User: The target is an archaeal ACT domain-containing protein, possibly just one domain of it: MKQVTVIVADEVGKLADVSFILGKSKINIDSISVGKVGDKSIINLMVKNEERASSVLEANGYQCLKSDVLVVRLFNQPGELAKLTKLLSDNKVSVESATVVTQGPKYSLYSMKVDKHSKAEKVLGNYLRIED

The starting design is a 76-residue minibinder: GSMSLEEEFEEEFGDFEDEDALRKASETFKAVAKKIEKYGLSKEEEEFISNNTLKILKAKYDPEARKEFKEALKSQ

This is the structural model for those sequences.
């Protein structure tokens, strides 16, 4: 199972469209979590075929992040990203890039590439949760 | 006969106390139902779409179901 993260406007029509697209393509969702950043819904999907899921959503104009990046929702407080990168560094994981994907008033969503993805997932643990 | 999409929604969300969440979940589910009717999908396709939609809506709007699951795991 691999994670796909879908970023959509937090609107009924957009959520209905995403739901319909995945269902019509018979993409089985093994597990799901949903969070919010500003006016966006952030949907983490665990699916068997990540490429198929992301391709069908992207073909319909929806932004997806695949399992080659870490998706992190952080409070908009000074030093939150630095705390995360220090935790990874202390565990011998280097952050190769960190990009703000979307900003909200309380949280921002980051896409991070690291040199040791599986180790980073274990080290970060609950930092990877996007639901409240 | 068979359970309608609206009946499936009511079974999962009928006792929600958060009126705003219930309204948004209901509106989303109705929008999906309209798409299903528009394209004339089979019962198998309809069921698959409705099941995925309910999973997404519960994850988005039903924190109580997630709390109960987490607490059940802790009490093992």
């Amino acid at each position: 199972m691999k994670q796909v993260t879908v970023i959509v406007a937090d609107e009924v029509g957009k959520l209905a469209d995403v739901s319909f697209i995945l269902g019509k393509s018979k993409i089985n969702i093994d597990s799901i979590s949903v969070g919010k950043v500003g006016d966006k819904s952030i949907i983490n999907l665990m699916v068997k075929n990540e490429e198929r899921a992301s391709s069908v959503l992207e073909a319909n104009g929806y932004q997806c992040l695949k399992s080659d990046v870490l998706v992190v929702r952080l409070f908009n407080q000074p030093g939150e990203l630095a705390k995360l990168t220090k935790l990874l560094s202390d565990n011998k994981v280097s952050v190769e890039s960190a990009t703000v994907v979307t900003q909200g008033p309380k949280y921002s969503l980051y896409s991070m590439k690291v040199d040791k993805h599986s180790k980073a997932e274990k080290v970060l643990g609950n930092y990877l949760r996007i639901e409240d | 006969g068979s359970m309608s999409l609206e009946e499936e929604f009511e079974e999962e969300f009928g006792d929600f106390e958060d009126e705003d969440a219930l309204r948004k979940a209901s509106e989303t589910f109705k929008a999906v139902a309209k798409k299903i009717e528009k394209y004339g999908l089979s019962k198998e396709e309809e069921e698959f779409i409705s099941n995925n939609t309910l999973k997404i809506l519960k994850a988005k709007y039903d924190p109580e179901a997630r709390k109960e699951f987490k607490e059940a795991l802790k009490s093992q």

Where does it sit?

Model: It covers a target helix bearing A16, D17 and F20, the following loop, and a strand bearing I32 and V34, mainly using its own second and third helices. All structures and outcomes here are computed, with no experimental check.

User: Does binding go down with R to I at binder position 66?

Model: No, predicted binding stays level. Neither side chain keeps in contact with the target from this spot in helix 4. The starting design remains the template, the best design so far.

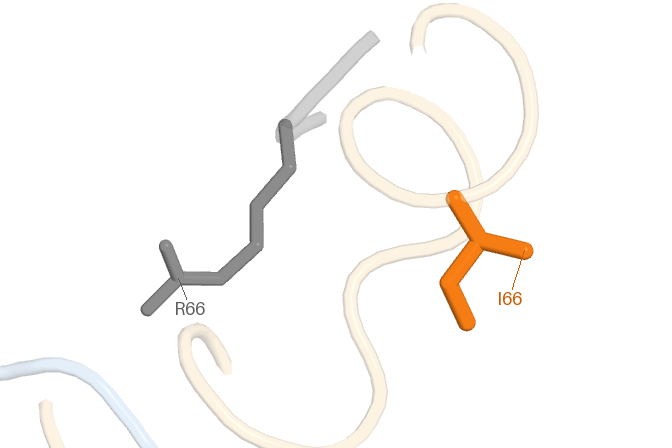
R to I at position 66, overlaid with no target residue nearby; close-ups show old side chains gray, new ones orange and target residues blue. Here and below, any dashes link polar atoms that lie close in one sampled model; the text counts only contacts that most of the models share.

User: Are I to F at position 36 and E to Y at 45 likely to be harmful?

Model: Yes, the prediction is far worse. In the template, I36 rests against target F20 and E45 grazes target K26. The variant cannot be placed reliably, so crowding by the new rings is only a guess. Both are dropped.

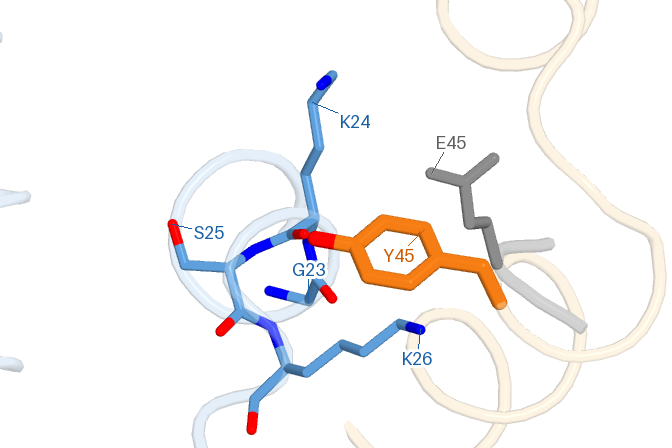
E to Y at position 45, overlaid on the earlier pose beside target G23, K24, S25 and K26.

User: Are T to I at position 53 and L to I at 57 favourable?

Model: They are predicted to be neutral, and the template stands. In helix 3, either residue at 53 leans on target S19, while 57 has no lasting contact.

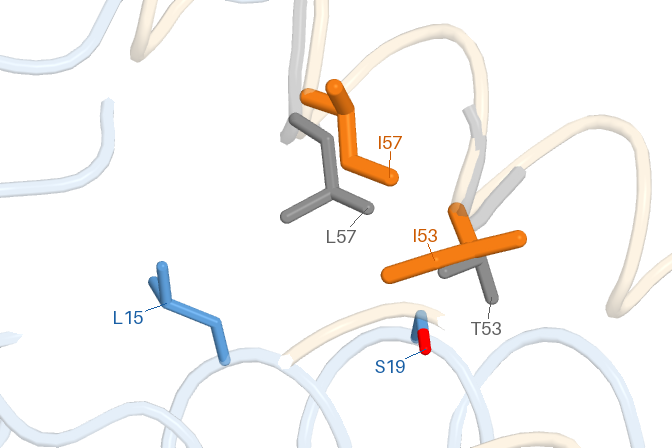
T to I at position 53 and L to I at 57, with target L15 and S19.

User: What follows from E to R at position 27 and K to R at 35?

Model: Nothing, in predicted terms, so neither stays. Binder position 27 eases off target V12, while R35 preserves lysine's positive charge, salt bridge to target D17 and packing against F20.

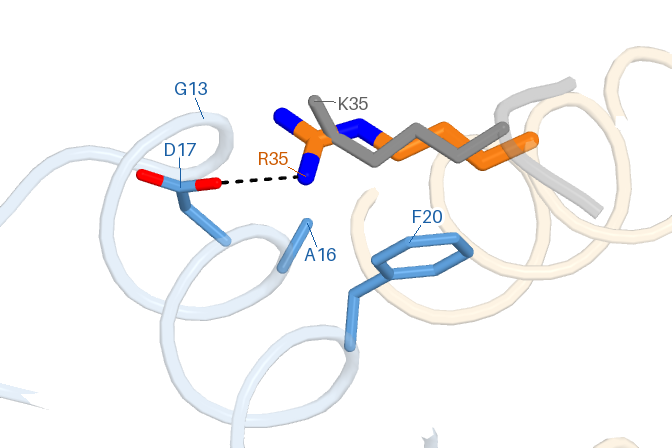
K to R at position 35, with target G13, A16, D17 and F20.

User: Do A to K at position 31 and K to D at 60 improve recognition?

Model: No, modelled recognition worsens, and both are discarded. Binder K31 reaches target V12 and G13, where alanine only brushed A16. D60 pairs with target K36, but gives up lysine's salt bridge to D10, hydrogen bond to S41 and packing against L15 and V34. That loss is a plausible cause, though the swaps are not separated.

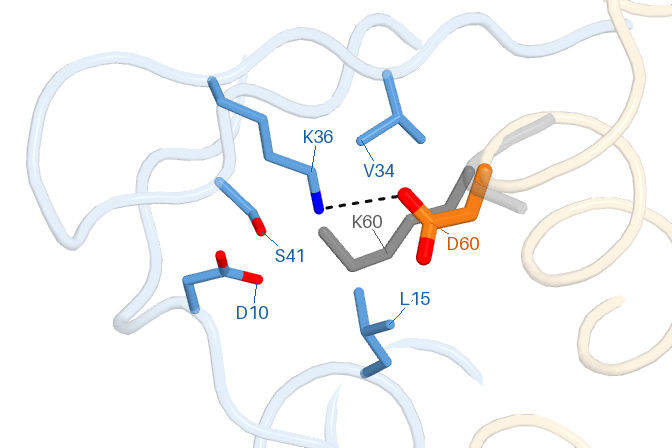
K to D at position 60, with target D10, L15, V34, K36 and S41.

User: Does binding drop with F to T at position 48 and N to R at 51?

Model: No, predicted binding rises, and this variant becomes the template. The smaller T48 still touches target G23 and K26 but releases I27 and N28, while the long R51 gains a hydrogen bond to N28. Binder N52 and T53 add hydrogen bonds to the target's I29 backbone and S19, respectively. Polar partners seem to suit this region, though neither swap can take sole credit.

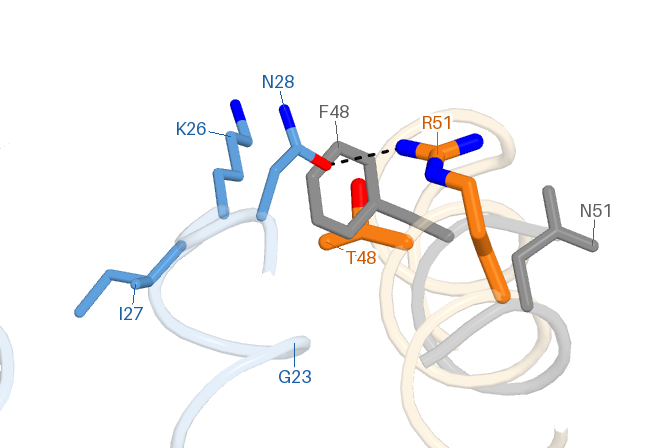
F to T at position 48 and N to R at 51, with target G23, K26, I27 and N28.

User: Would F to K at position 69 and Q to L at 76 hurt binding?

Model: No, they are expected to be neutral, and the template stays. Binder F69 lies against target S31, I32, S33, N44 and M46, and Q76 against M46. Their replacements lose all of this, so the contacts do not explain the level result.

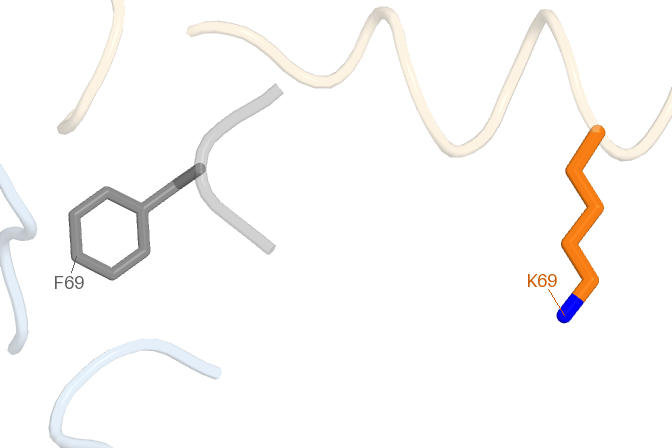
F to K at position 69, overlaid, with no target residue close enough to draw.

User: Is R to D at position 51 with A to F at 59 a favourable change?

Model: No, it is predicted to be unfavourable and is set aside. D51 loses the hydrogen bond to target N28. F59 keeps alanine's contacts with target I32, S33 and V34 and adds E131, but binder K55 and K60 lose some of theirs. The missing bond, the ring's bulk or both could be responsible.

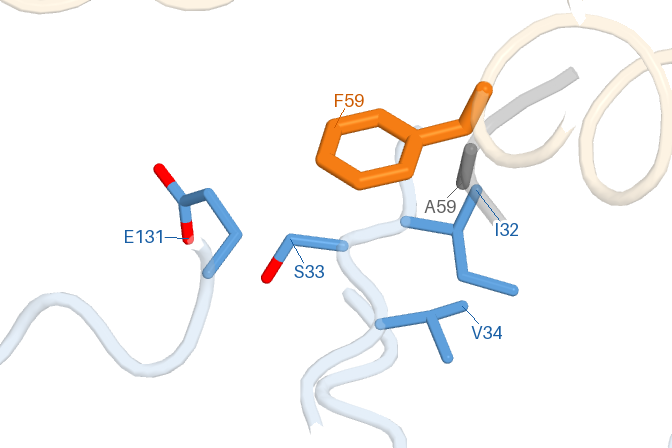
A to F at position 59, with target I32, S33, V34 and E131.

User: Briefly, what is the effect of E to L at position 27 and F to M at 69?

Model: Essentially none is predicted, so neither is kept. Binder position 27 meets target V12 either way. M69 retains only target I32 from the ring's broad footprint, again suggesting that the ring is dispensable.

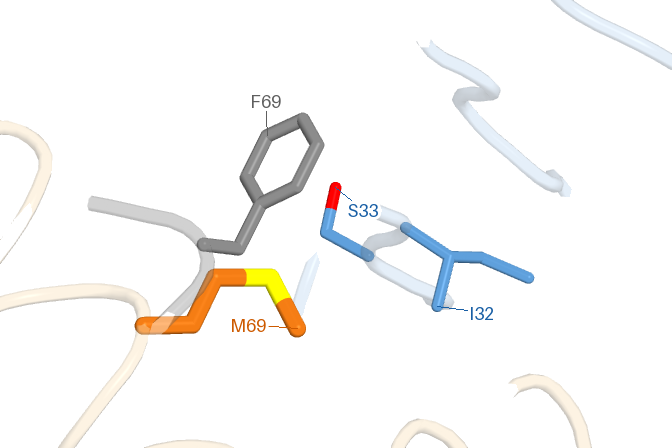
F to M at position 69, overlaid, with target I32 and S33.

User: Does L to V at position 41 improve recognition?

Model: Yes, computed recognition improves, and V41 joins the template. This binder loop residue stays against target F20 but leaves K24, which now forms a salt bridge with binder E45. Binder I36 also regains contact with F20. The shorter side chain may leave room for the charges to pair.

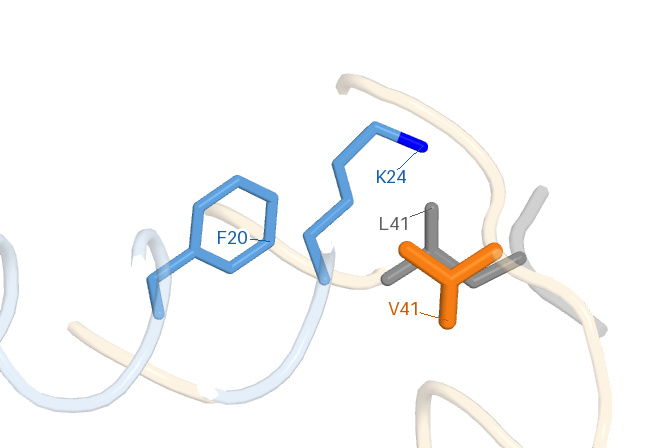
L to V at position 41, with target F20 and K24.

User: Does binding fall with K to R at position 35 alone?

Model: No, it holds level in the prediction, and lysine stays. Both residues touch target A16 and F20 and form a salt bridge with D17. Arginine's added hydrogen bond to the target's G13 backbone brings no evident gain.

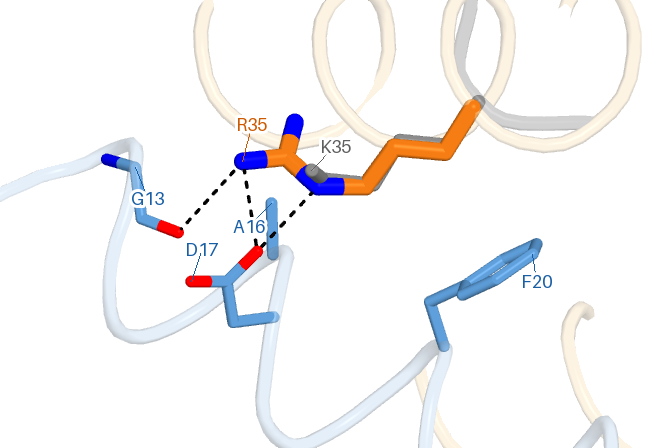
K to R at position 35, beside target G13, A16, D17 and F20.

User: Are K to E at position 35 and R to K at 66 likely to do harm?

Model: Yes, weaker binding is predicted, so both are dropped. E35 still touches target F20, but puts a negative charge beside D17 where the salt bridge was. K66 newly touches target E131. Repulsion at 35 is the likelier cause, since position 66 tolerates isoleucine, but that is an inference.

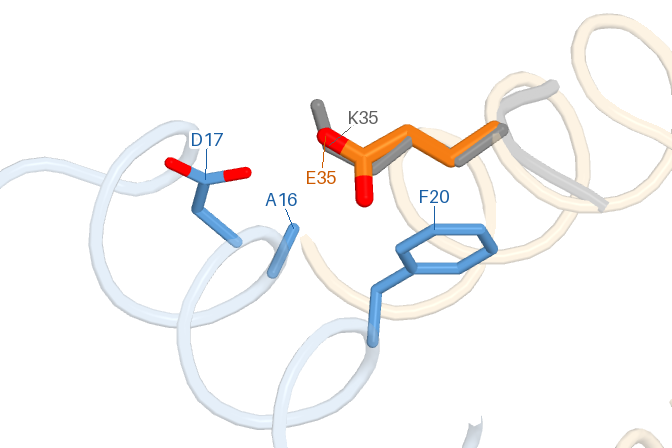
K to E at position 35, with target A16, D17 and F20.

User: Do A to K at position 33 and K to M at 58 favour binding?

Model: They neither help nor harm predicted binding. Neither position engages the target before or after, and the template is unchanged.

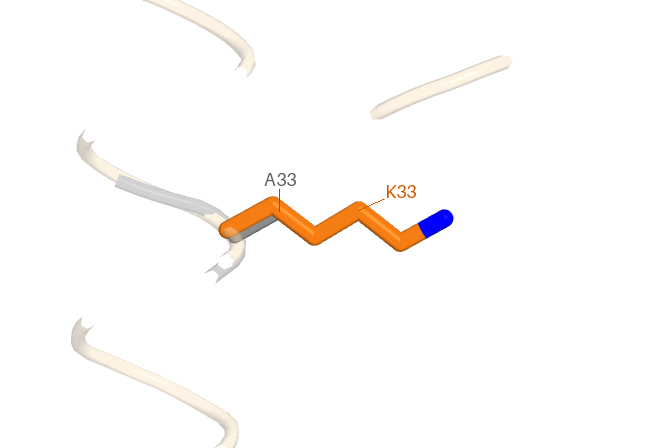
A to K at position 33, with no target residue in range.

User: What is the effect of K to E at position 34?

Model: None, as modelled, so K34 stays. Unlike its neighbour at 35, this binder position has no steady target partner with either charge.

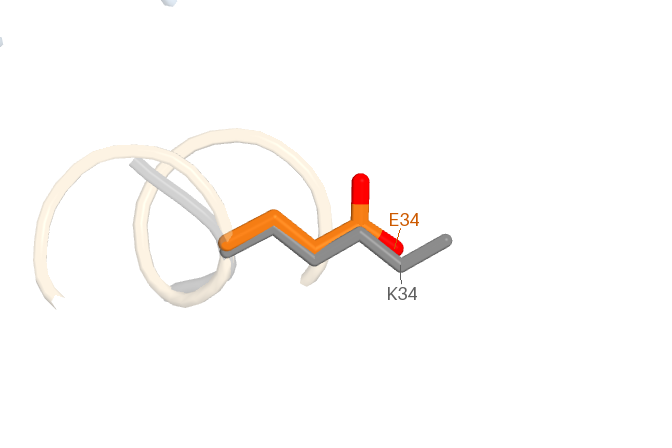
K to E at position 34, with no target residue near enough to show.

User: Do T to M at position 28 and F to K at 29 give better recognition?

Model: Yes, predicted recognition improves, and both enter the template. M28 keeps threonine's contacts with target L15 and A16 and extends to V12, which binder K24 now also touches. Position 29 has no stable target contact either way. A longer nonpolar side chain plausibly covers this hydrophobic patch better, though M28 is not tested alone.

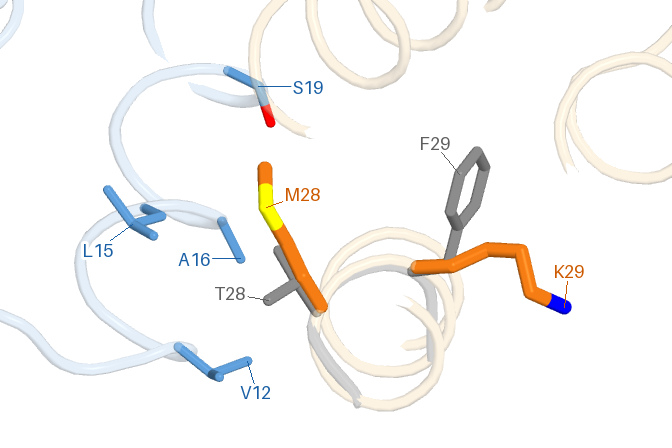
T to M at position 28 and F to K at 29, with target V12, L15, A16 and S19.

User: Does binding go down with K to R at position 35 and A to M at 59?

Model: No, it is expected to stay level, and neither is adopted. R35 again keeps the bridge to target D17 and bonds to the G13 backbone. M59 holds target I32 but loses V34, and binder K24 leaves target V12. A larger residue at 59 thus seems tolerable here.

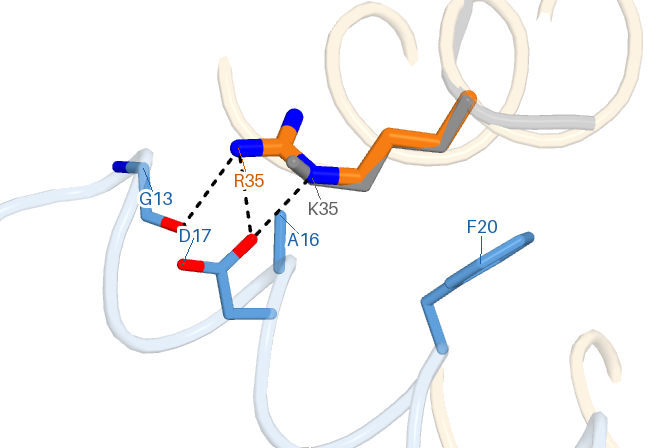
K to R at position 35, near target G13, A16, D17 and F20.

User: Which design is best overall?

Model: The one carrying M28, K29, V41, T48 and R51. It is predicted to be far better than the start, with a confidently modelled interface: GSMSLEEEFEEEFGDFEDEDALRKASEMKKAVAKKIEKYGVSKEEEETISRNTLKILKAKYDPEARKEFKEALKSQ

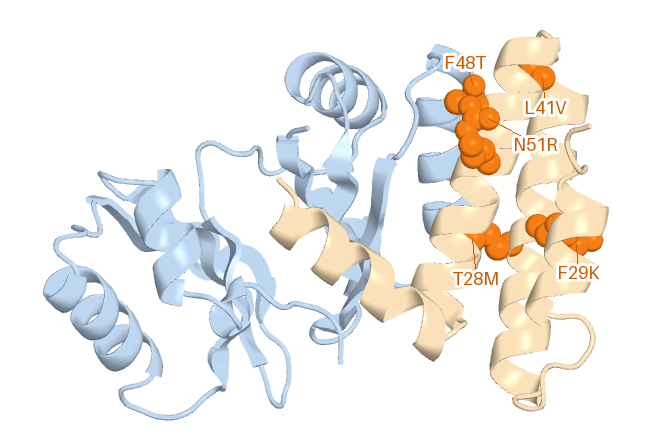
The final complex, with the target pale blue, the binder pale orange and side chains changed from the start as orange spheres.

User: What does this target want from a binder?

Model: Along the target helix, the predictions favour nonpolar cover: binder M28 over V12, L15 and A16, and binder I36, Y39, V41 and I49 around F20, with valine preferred to leucine at 41. Binder I56 and A59 cover target I32.

They favour hydrogen bonding at the target loop, with a compact T48, R51 reaching target N28, and binder N52 and K55 engaging the backbone. They also favour complementary charges: lysine or arginine at 35 for target D17, K60 for target D10, and E44 and E45 for target K26 and K24.

They argue against acidic residues at 35, 51 or 60, and against aromatic rings at 36, 45 or 59, though each warning comes from paired swaps. The swaps tried at 27, 33, 34, 57, 58, 66, 69 and 76 offer no predicted gain.